A phenylalanine sits on a loop of 5-formyltetrahydrofolate cyclo-ligase from Fusobacterium, offering its ring to the nanobody whose variants are ranked here. All structures and outcomes are computed, not measured.

The target: MDKNELRSMMKKMRDCLEENIWLEESMELCNKILGLEEYKKARKILSFMNFGSEIKIEILNKEILKAGKELYLPRIEKNGELSVIRYGENFSIGKFGIKEPIGKKYFGELDMIITPGLVFDRFGNRIGYGKGYYDRLFLNYPDTFKLAPIFNFQLLENIQVEEHDIALDMIITKNEILRIKKY

The starting nanobody: EVQLVESGGGLVQPGGSLRLSCAASGFTFSLDPMYWVRQAPGKGLEWVATISYDGIDKYYVDSVKGRFTISRDNAKKSLYLQMNSLRAEDTAVYYCARAGDVPGGSIDSDDEFEYRGQGTLVTVSS

Numbering runs sequentially along each chain, not by an antibody scheme, and that phenylalanine is the target's F96.

Trial 1 makes S106L in the binder's CDR3, where serine touches target I76. Predicted binding is stronger, and this becomes the current lead. Leucine reaches target P74 and L82 as well, probably filling a hydrophobic patch that serine is too small and polar to use.

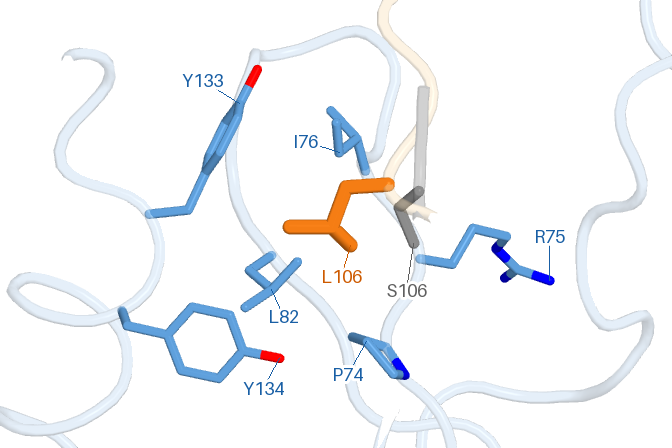
S106L, old side chain gray and new orange, with target P74, I76 and L82 in blue. In every panel, a dashed line is a polar contact in that particular model; the description keeps to bonds found in a majority of the models.

Trial 2 tries G104Y, replacing a CDR3 glycine whose backbone hydrogen-bonds to target E54. The variant ranks lower. Tyrosine meets target P74, P116 and Y134, but the E54 bond disappears, as does binder G105's backbone bond to target M49. The ring likely displaces the loop.

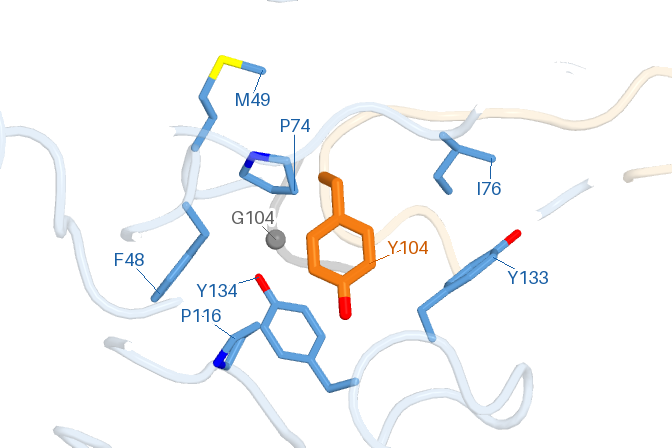
G104Y with target M49, P74, P116 and Y134.

Trial 3 pairs D57E in CDR2 with D110L in CDR3. D57 forms a salt bridge with target K99, while D110 has no consistent partner. The modelled interaction gets stronger, and both are kept. E57 preserves the bridge and L110 rests against target F96. That added hydrophobic contact may explain the gain, though neither substitution is tested alone.

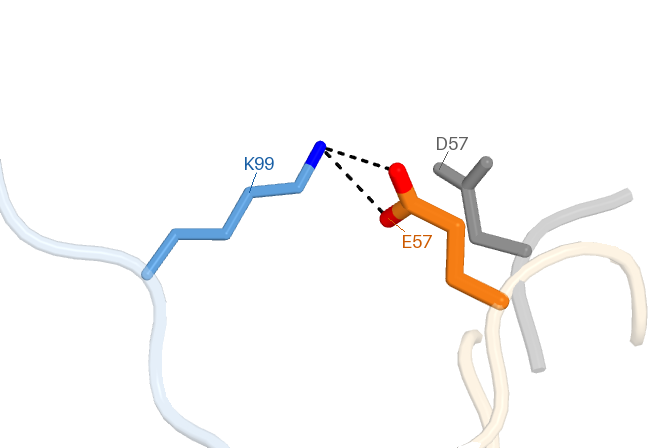
D57E beside target K99.

Trial 4, L31V, shortens a CDR1 leucine lying against target E19, W22 and S53. This design is predicted to bind more weakly. Valine retains those neighbours and adds G52, so the contacts alone do not explain the drop.

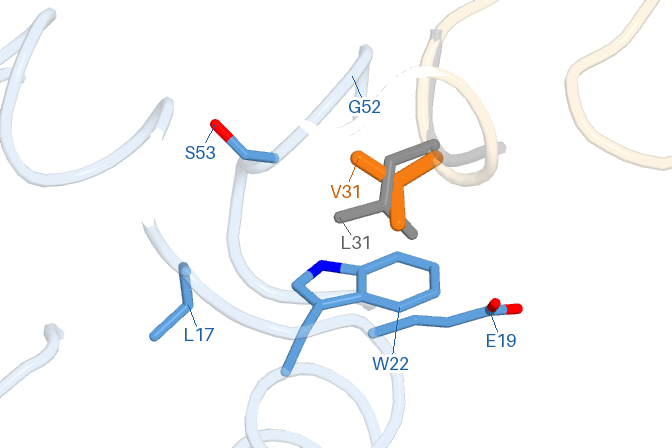
L31V with target E19, W22, G52 and S53.

Trial 5 combines F27R, P33L, R98N and I107L. Binder F27 touches target D15, R98 forms a salt bridge with it, P33 meets target F51, and I107 lies against target F51, F96 and I98. Predicted binding is far weaker. No reliable pose emerges, so losing the D15 contacts is only one possible cause.

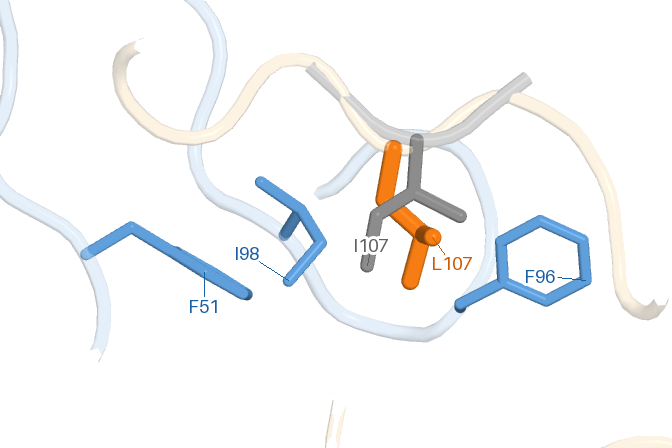
I107L with target F51, F96 and I98.

Trial 6 makes F113W, enlarging a CDR3 ring that rests on target F96. It ranks lower. Tryptophan only grazes F96, and binder T50 loses its hydrogen bond to that residue's backbone, suggesting that the larger ring fits poorly.

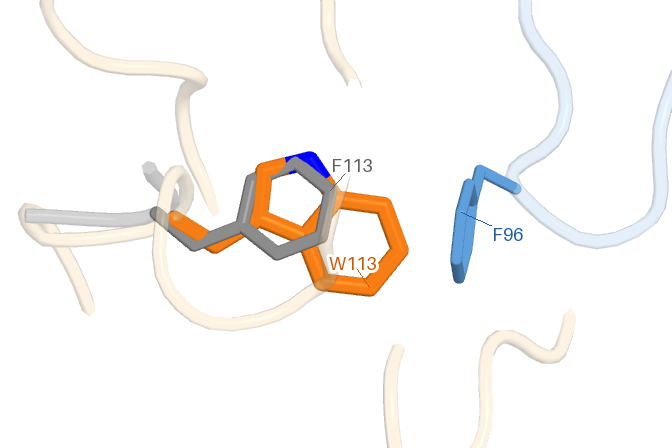
F113W beside target F96.

Trial 7 joins L31K, at the leucine beside target W22, with P103I, at a CDR3 proline touching target Y129 and Y133. The modelled interaction gets much weaker. Lysine hydrogen-bonds to the target backbone at R14 and L17, while isoleucine meets target P116, G128 and Y129. Partly burying a charge near W22 may cost more than those bonds repay.

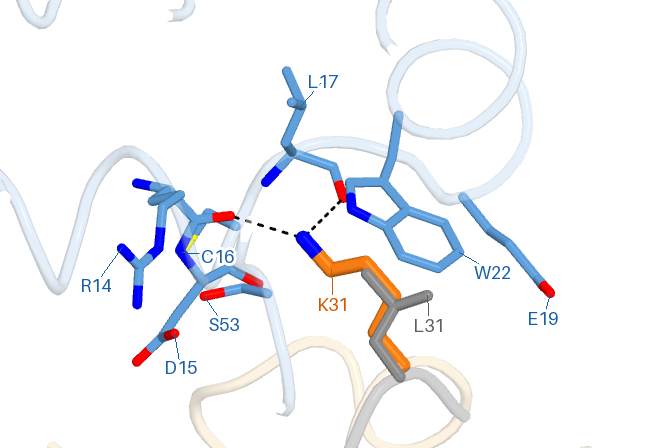
L31K with target R14, L17, E19 and W22.

Trial 8 applies L31K and P103I with L106A and D108T. In the current lead, L106 touches target I76, L82 and Y133, and D108's contacts include a salt bridge to target K131. The variant ranks far lower. Its pose is uncertain, though alanine would plausibly leave the I76 patch underfilled.

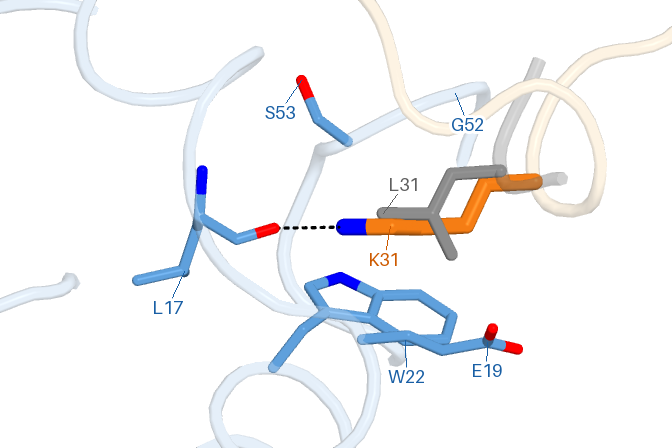
L31K with target E19, W22, G52 and S53.

Trial 9 couples L31K, again beside target W22, with V102D, at a CDR3 valine touching target F51. Predicted binding is much weaker. K31 bonds to the target backbone as before, and D102 leaves F51 for a salt bridge with target R14. Trading hydrophobic side chains for charges seems costly, though their separate effects are unknown.

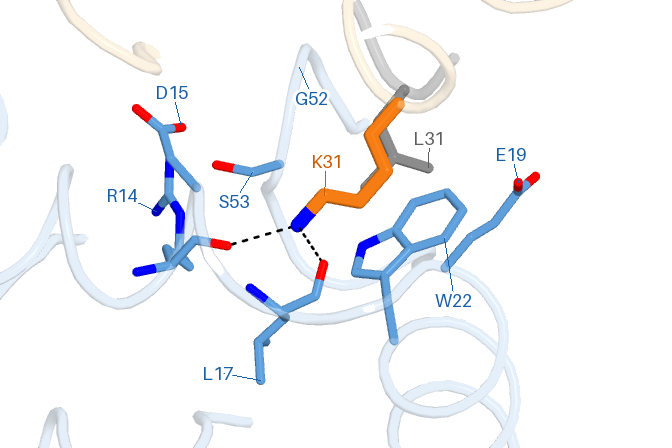
L31K with target R14, L17, W22 and S53.

Trial 10 brings T28R, Y35M, R98D and D101V. T28 hydrogen-bonds to the target backbone at D15 and L17, while Y35, R98 and D101 meet target I98, D15 and Y129, respectively. The design is predicted to bind far more weakly. R28 and M35 gain neighbours, but V101 only brushes Y129 and the D15 salt bridge vanishes. An aspartate at 98 may also repel D15.

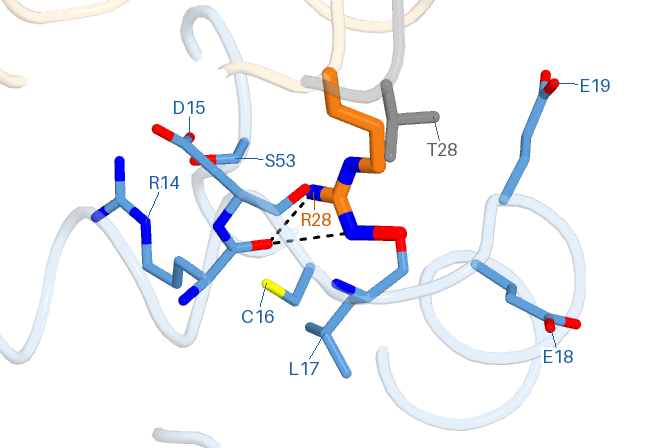
T28R with target R14, D15, C16 and L17.

Trial 11, Y59S, removes a CDR2 ring touching target I93 and G97. The ranking is essentially unchanged, and the current lead keeps tyrosine. Serine retains only G97, implying that the I93 contact adds little.

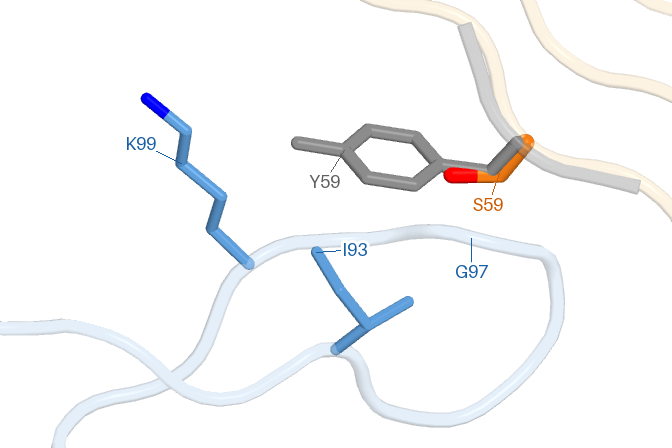
Y59S with target I93, G97 and K99.

Trial 12 introduces T50N, E57W, G105F and S109F. T50 bonds to the backbone of target F96, and E57 pairs with target K99. G105 skims target M49, F51 and I98, and S109 skims F96. The modelled interaction gets far weaker. There is no dependable pose to inspect, but three new aromatic side chains may crowd the interface.

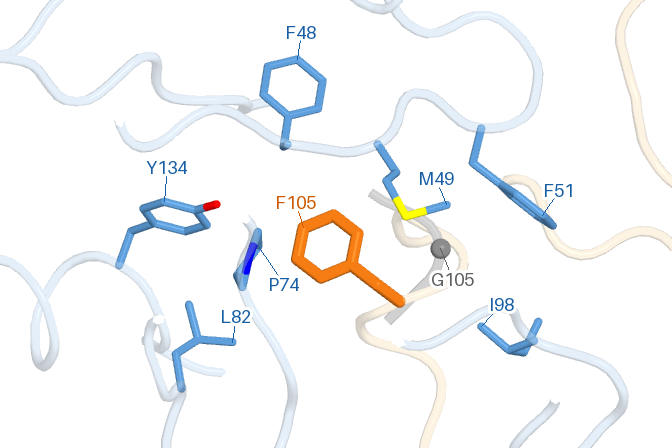
G105F with target F48, M49, F51 and I98.

Trial 13 makes F27R and L31P in CDR1, where the old residues cover target D15 and the W22 patch. It ranks far lower. R27 finds no stable partner, P31 keeps only target S53, and binder T28 and S30 lose their hydrogen bonds to the target. The whole loop appears to loosen, perhaps because proline restricts its backbone.

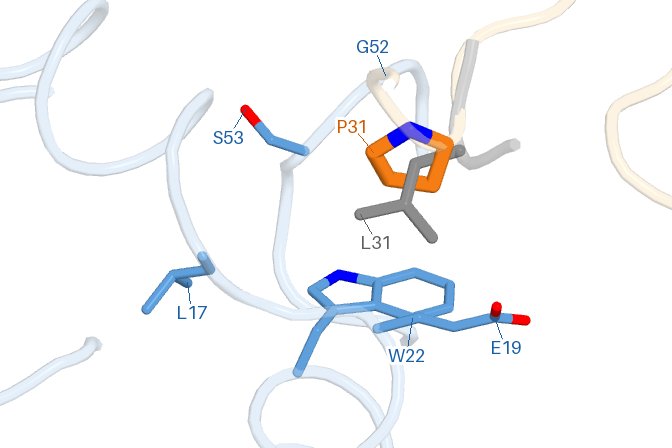
L31P with target E19, W22 and S53.

Trial 14 tests L31F, D32I, D101Y and I107L. L31 sits by target W22, D32 brushes target G52 and S53, D101 touches target Y129, and I107 spans target F51, F96 and I98. Predicted binding is weaker. F31 and Y101 gain contacts and I32 settles against G52, while L107 loses F51. Extra contacts need not mean a better fit.

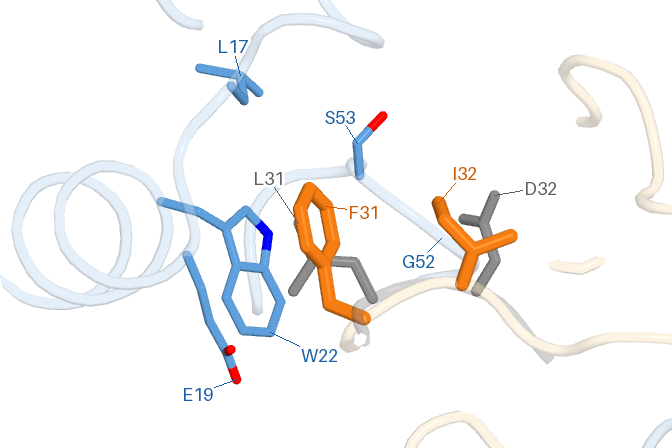
L31F and D32I with target L17, W22, G52 and S53.

Trial 15 combines L31I, Y35W, P103I and L106I. The old residues touch, respectively, the target's W22 patch, I98, the Y129 and Y133 pair, and the I76 patch. This variant is predicted to bind more tightly and becomes the current lead. W35 keeps I98 and hydrogen-bonds to the backbone of target F96. I31 adds target G52, I103 meets target G117 and Y129, and I106 adds target P74. Binder G105 also regains its bond to target M49, lost in trial 3. Closer hydrophobic fit may be responsible, but the credit belongs to the group.

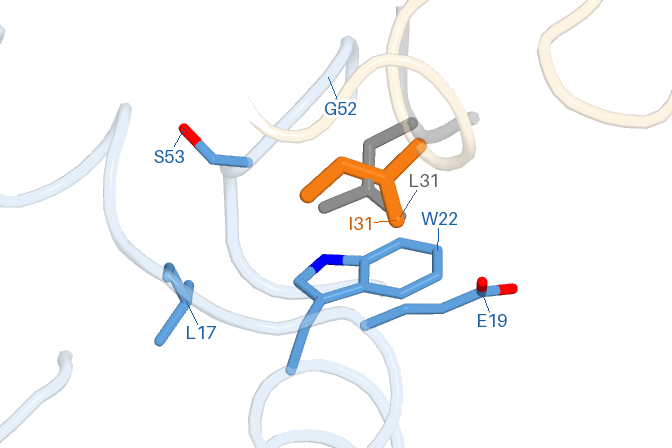
L31I with target E19, W22, G52 and S53.

Trial 16 makes I31K and W35Y, changing the residues that meet the target's W22 patch and its F96 and I98. The modelled interaction gets much weaker. K31 abandons the patch for a backbone bond to target L17, and Y35 touches F96 without the hydrogen bond. Since earlier leads carry Y35, lysine is the likelier cause.

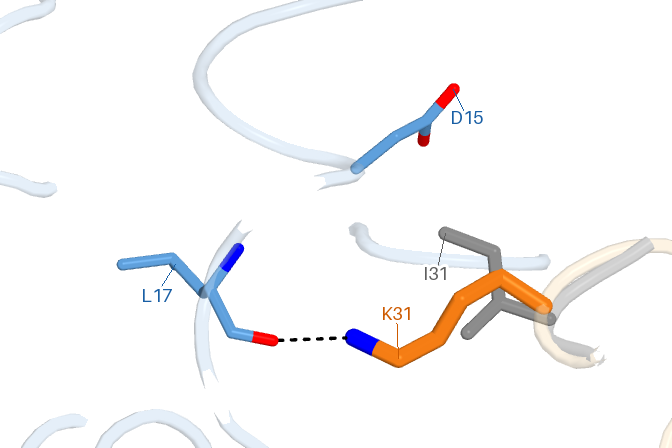
I31K near target D15 and L17, with the old binder laid onto the new pose.

The best design is that of trial 15, which ranks far higher than the start and carries L31I, Y35W, D57E, P103I, S106I and D110L.

Its sequence: EVQLVESGGGLVQPGGSLRLSCAASGFTFSIDPMWWVRQAPGKGLEWVATISYDGIEKYYVDSVKGRFTISRDNAKKSLYLQMNSLRAEDTAVYYCARAGDVIGGIIDSLDEFEYRGQGTLVTVSS

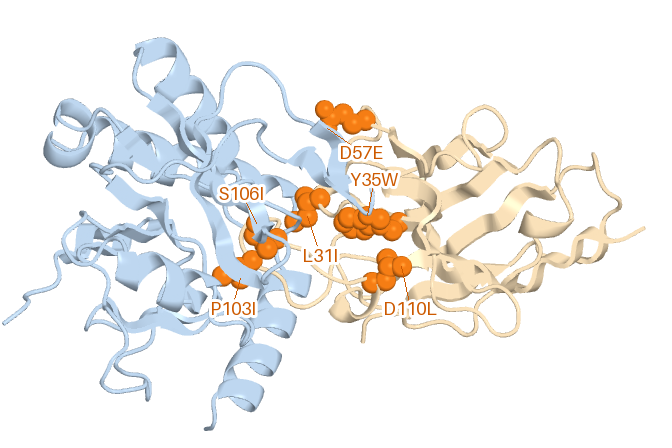
The final complex, target pale blue and binder pale orange, with side chains that differ from the start as orange spheres.

The predictions favor hydrophobic cover over three parts of this target. Around target F96 and I98, the binder supplies W35, W47, I107, L110 and F113. The patch at target P74, I76 and L82 suits leucine or isoleucine at binder position 106, and target W22 suits the same pair at position 31. Polar contacts frame these patches: binder R98 and E57 pair with target D15 and K99, T28 and S30 hydrogen-bond along the stretch from target D15 to E19, and G104 and G105 bond through their backbones to target E54 and M49.

Binder position 59 tolerates a small side chain. Elsewhere, the predictions favor avoiding a bulky ring at 104, tryptophan at 113 and valine at 31. On evidence from combined substitutions only, they also favor keeping arginine at 98, and keeping lysine and proline out of position 31.